Design review: a minibinder against a bacterial MOSC domain protein

The site on this bacterial MOSC domain-containing protein posed a mixed chemical problem. Its strands offered aliphatic side chains and backbone groups for hydrogen bonding, while a neighbouring loop was rich in proline and polar residues. A 67-residue minibinder had to meet both surfaces.

Target sequence: MGATVKHRSRVRRDPTQPNLRQVHLIHAELHDELRSRGFDVAAGDMGENVTTRGVDLLALPAGARLHVGGDAVVELTGLRNPCKQLDGLQQGLMGAVIDRDESGRLIRKAGVMAVVVASGELRAGDAIRVELPARPQRALEPV

Starting binder: MVRLVKNEARNILLIVVEYEDRRGEKRFRVLLYRLFGDDEDAGDRLFDRDGLTEREARAYVREARRP

All structures and binding outcomes here were computed, and none was measured. Each step made one or more swaps in the template, the best binder up to that point, and was judged against it.

Step 1. V2F changed a first-strand valine that packed against target V50 and paired its backbone with L122. Predicted affinity was far lower, and the swap was dropped. No reliable bound arrangement emerged, possibly because the ring was too bulky to let the backbones pair.

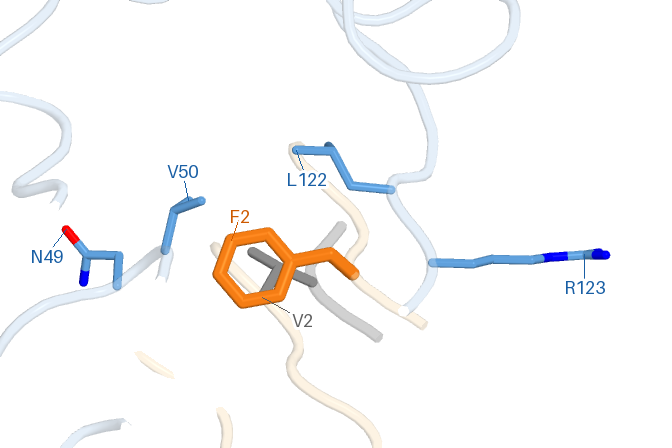
Binder swap V2F near target V50 and L122, with the old side chain gray, the new one orange and target residues blue. Here and below, any dashes link polar atoms that lie close in one sampled model; a bond that most other predictions lack is treated as absent in the text.

Step 2. G37K replaced a loop glycine whose backbone hydrogen-bonded to those of target P15 and Q17. The predicted binding improved, and this became the template. Lysine kept only the Q17 bond, so the contacts did not explain the gain.

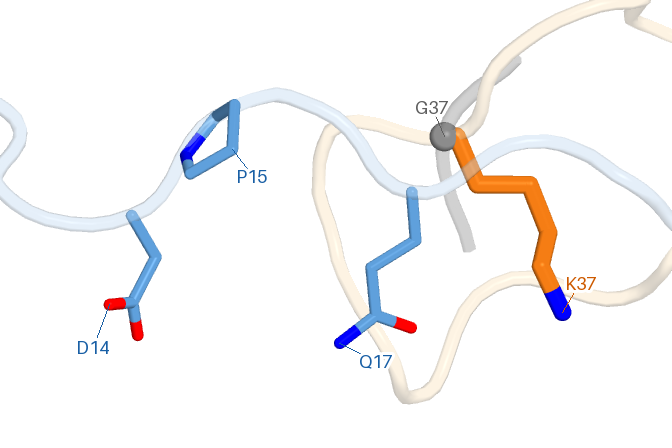
Binder swap G37K near target P15 and Q17.

Step 3. D38T altered a loop residue whose backbone hydrogen-bonded to target R12. The prediction showed no real difference, and the template stayed. Threonine only grazed P15, while binder F36 gained packing on target Q17. The R12 bond appeared to be expendable.

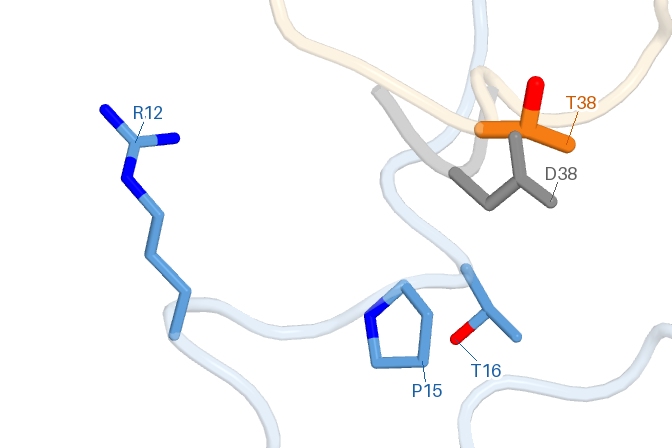
Binder swap D38T near target R12, P15 and T16.

Step 4. R3Y, R34Y and K37R came together. Binder R3, in the first strand, had packed and formed a salt bridge with target E121; the backbones of third-strand R34 and loop K37 had bonded to target N19 and Q17. The set disfavored binding in the model and was discarded. Both backbone bonds survived, and Y3 packed on target G120 and E121. Losing the salt bridge was a plausible cost, though untested alone.

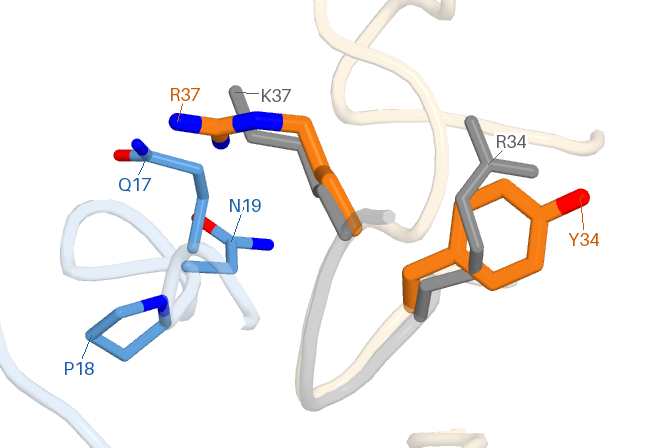
Binder swaps K37R and R34Y near target Q17, P18 and N19.

Step 5. G43D put an acid at a loop position with no steady target contact. Predicted affinity was similar, and glycine stayed. The aspartate made no lasting contact either, which probably explained the indifference.

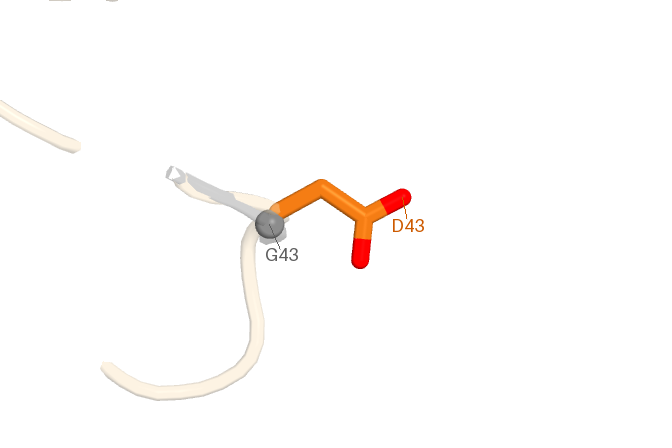
Binder swap G43D, with no target residue close enough to draw.

Step 6. K6I, L13N and D44S were combined. First-strand K6 had packed on target V116, bonded to the backbone of V116 and V117, and used its own backbone to bond S119. Second-strand L13 had packed on target Q22 and V116, while loop D44 had packed on N19 and formed a salt bridge with R21. Computed binding weakened sharply, and the set was dropped. I6 packed on target V116 through A118 but lacked lysine's bonding amine, N13 lost Q22, and S44 merely brushed N19. The binder shifted and lost backbone bonds to target N19 and Q17, a likely cost that no single swap could be blamed for.

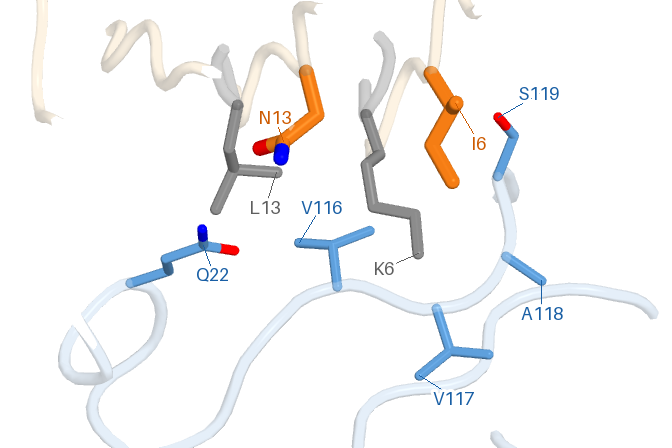
Binder swaps K6I and L13N near target Q22, V116 and V117.

Step 7. K6H, L13F and L35E changed the same two residues against target V116, plus a loop leucine whose backbone paired with target N19. The prediction was far worse, and the template stood. The binder found no dependable placement. Two rings may have crowded V116, but the new acid could also have contributed.

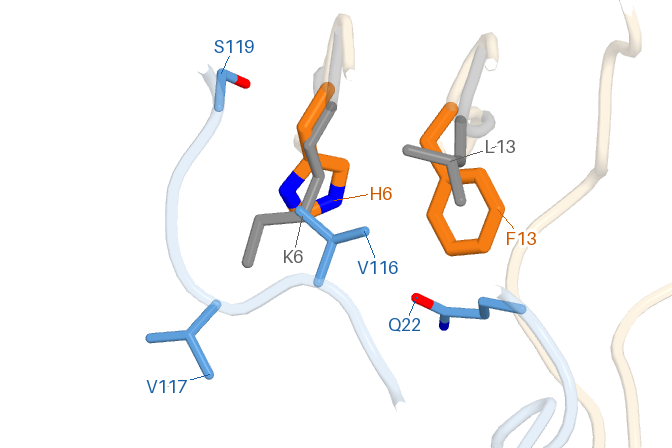
Binder swaps K6H and L13F, overlaid on the template's pose, near target Q22, V116 and V117.

Step 8. L31E replaced a third-strand leucine that had hardly reached target N49. The swap favored binding in the model and was carried forward. Glutamate hydrogen-bonded to N49, and binder V2, I15 and D44 gained packing on target L122, V23 and R21, respectively. A carboxylate probably suited the asparagine amide better than a hydrocarbon that could not bond to it.

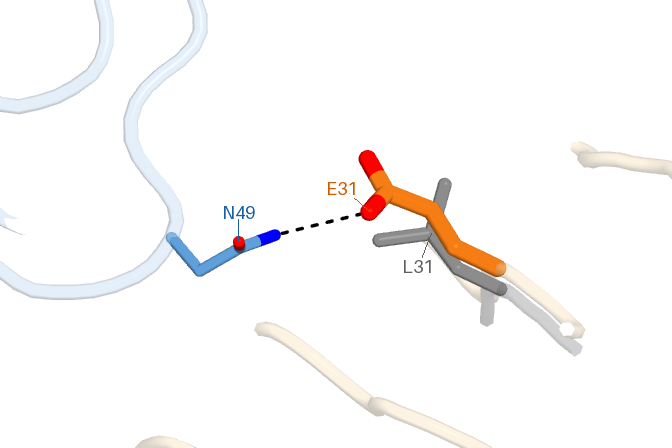
Binder swap L31E beside target N49.

Step 9. L13V, Y33N and F36I were made together. Binder L13 had packed on target Q22 and V116, third-strand Y33 had skimmed N19, R21 and Q22, and loop F36 had packed on Q17 and P18. Predicted affinity was higher, and all three entered the template. V13 kept its partners, N33 bonded to the backbone of target Q22, and I36 packed on T16 and P18. Binder V17 also reached target N49. Smaller side chains may have allowed a closer fit, but the credit could not be divided.

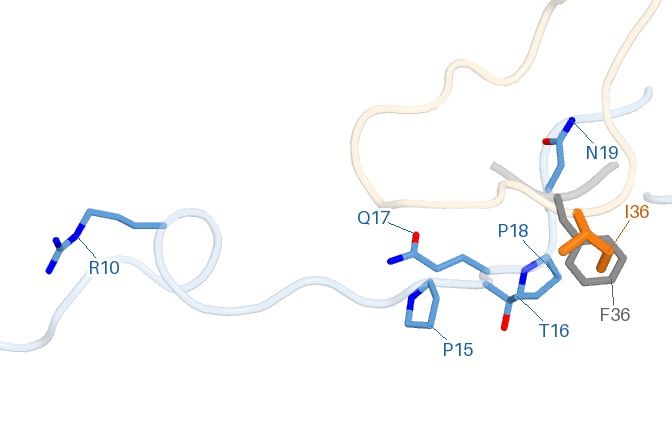
Binder swap F36I near target T16, Q17 and P18.

Step 10. L4N, K37S and D39Y spanned both surfaces. First-strand L4 had packed on target V116 and L122 and paired its backbone with G120. In the loop, K37 had bonded to target Q17 and packed on N19 near R21, and D39 had paired its backbone with P15. Predicted binding fell steeply, and the set was rejected. No credible complex formed. A polar amide among hydrophobic residues at position 4 was a reasonable suspect, though not isolated.

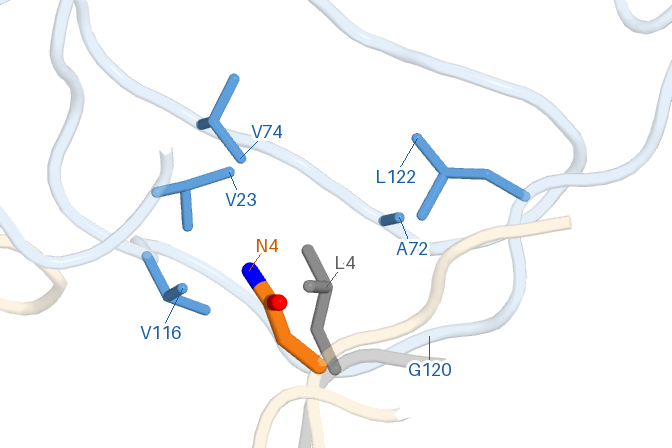
Binder swap L4N, overlaid on the template's pose, near target V23, V116 and L122.

Step 11. L4F alone enlarged the leucine lying against target V116 and L122. The predicted result was about the same, so leucine stayed. The ring kept those contacts and the G120 bond, and also reached target V23, V50, A72 and V74. This hydrophobic pocket seemed to have spare room, but filling it brought no clear benefit.

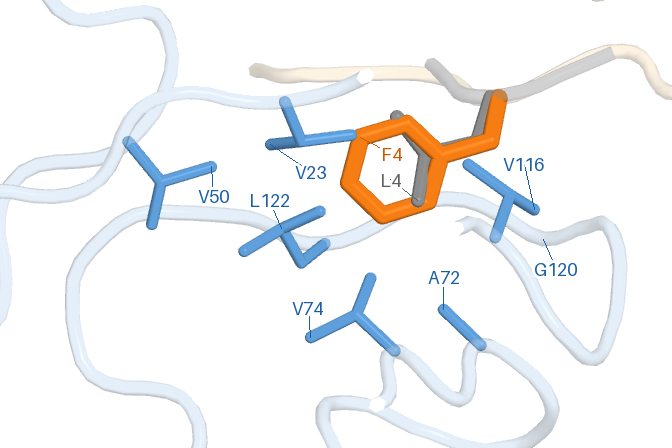
Binder swap L4F among target V23, V50, A72, V74, V116 and L122.

Step 12. K37N removed the lysine that bonded to target Q17, packed on N19 and sat near the like charge of R21. Its modelled influence on binding was neutral, and it was not kept. The Q17 backbone bond persisted, and binder K6 gained a bond to target V117. Binder N33, I36 and D44 lost contacts with target Q22, P18 and N19, respectively. A positive charge at 37 appeared unnecessary.

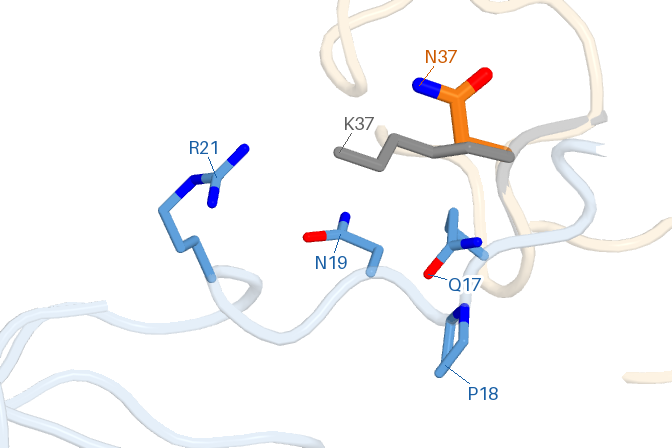
Binder swap K37N near target Q17, N19 and R21.

Step 13. M1H, L4I and D44M changed the terminal residue packed on target R123, the pocket leucine, and the aspartate engaging target N19 and R21. Predicted affinity was much lower, and none was kept. H1 added a hydrogen bond to target E121, I4 retained leucine's partners, and M44 only packed on N19. Binder N33, I36 and K37 also lost contacts. Isoleucine's branching or the weaker hold on the target loop may have mattered, but the swaps could not be separated.

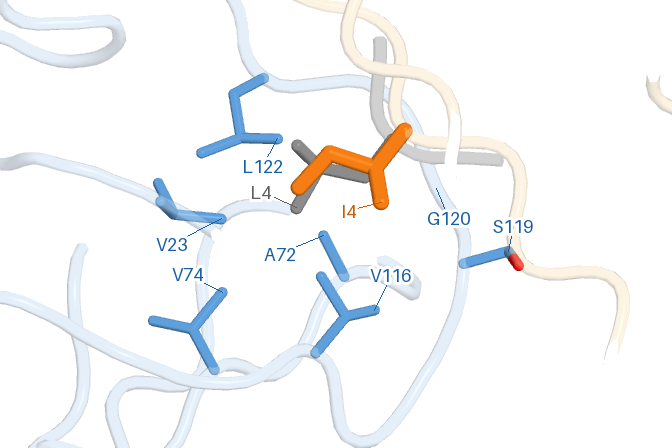
Binder swap L4I near target V116, G120 and L122.

Step 14. L4K put a charge in place of the leucine packed on target V116 and L122. Computed binding was greatly weakened, and the template stayed. The model could not place the binder with confidence, probably because burying an amine in this hydrophobic pocket was too costly.

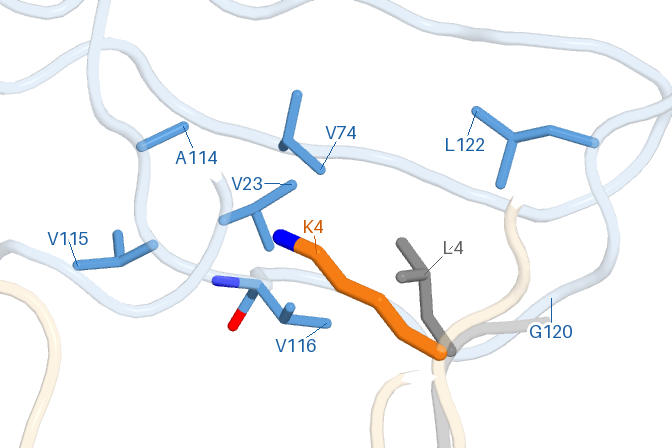
Binder swap L4K, overlaid on the template's pose, near target V23, V74, V116 and L122.

Step 15. K37E reversed the charge of the lysine lying by target Q17, N19 and R21. The prediction was worse, and lysine stayed. Glutamate kept the Q17 bond and N19 packing but formed no salt bridge with R21. The contacts lost elsewhere matched those in step 12, so they did not explain the decline. Nearby binder acids may have repelled the new one.

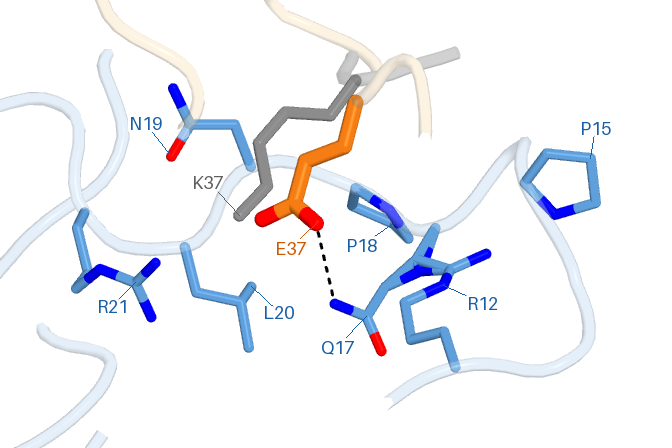
Binder swap K37E near target Q17, N19 and R21.

Step 16. D44W replaced the aspartate that packed and backbone-bonded with target N19 and formed a salt bridge with R21. It had little effect on predicted binding and was not adopted. Tryptophan lay across target Q17, P18 and N19, and binder K6 gained a bond to V117, while binder N33 and K37 lost contacts. Broader packing may have offset the missing polar interactions.

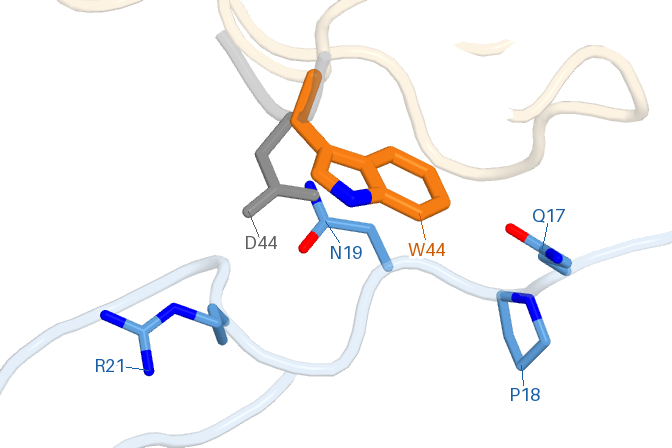
Binder swap D44W near target Q17, P18, N19 and R21.

Step 17. E40M changed a loop glutamate that only brushed target Q17. Predicted affinity was similar, and the template stood. Methionine just grazed target D14, which binder D39 also approached with a like charge. Position 40 seemed too peripheral to matter much.

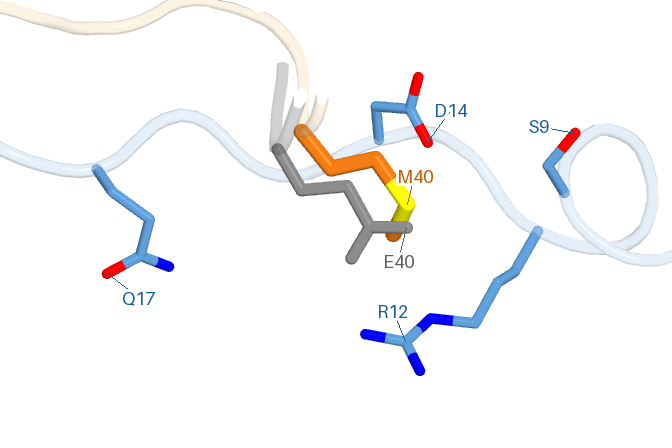
Binder swap E40M near target D14 and Q17.

Step 18. I15H replaced a second-strand isoleucine packed on target V23 and N49. Predicted binding was far weaker, and the swap was discarded. No trustworthy bound structure resulted, suggesting that a flat, polar ring fitted poorly against V23.

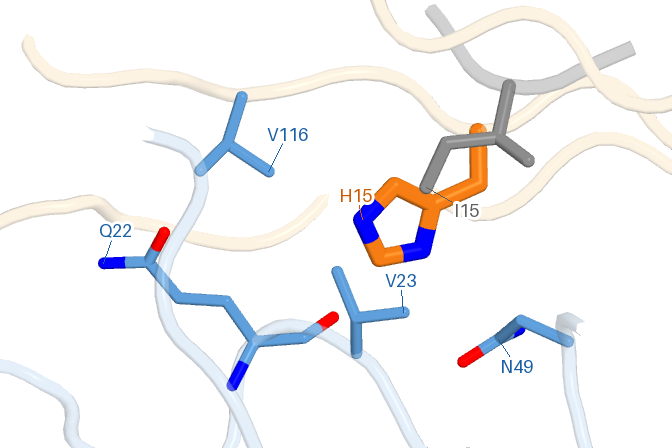
Binder swap I15H near target V23 and N49.

The best design overall came from step 9. It carried L13V, L31E, Y33N, F36I and G37K, and was predicted to bind far better than the start, with a confidently modelled interface.

Final binder: MVRLVKNEARNIVLIVVEYEDRRGEKRFRVELNRLIKDDEDAGDRLFDRDGLTEREARAYVREARRP

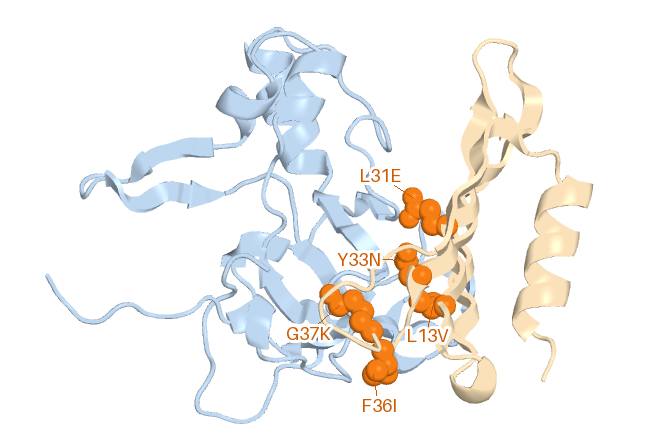
The final complex, with the target pale blue, the binder pale orange and side chains changed from the start as orange spheres.

The predictions favored a hydrophobic core framed by backbone hydrogen bonds, with binder positions 2 and 4 paired to target L122 and G120. The preferred side chains were valine at binder position 2, leucine or phenylalanine at 4, and isoleucine at 15. Arginine at 3 against target E121, lysine at 6 and a small aliphatic residue at 13 against V116 were also favored, though only tested in combinations.

On the polar side, the predictions favored glutamate at binder position 31 for target N49, and backbone bonds from binder residues 34 to 39 to target P15, Q17 and N19. Lysine or asparagine served at 37, and aspartate or tryptophan at 44. Asparagine at 33 and isoleucine at 36 helped only as part of a tested set, while the swaps at 38, 40 and 43 changed little. The changes to avoid, on these predictions, were phenylalanine at 2, lysine and probably other polar residues at 4, histidine at 15 and glutamate at 37.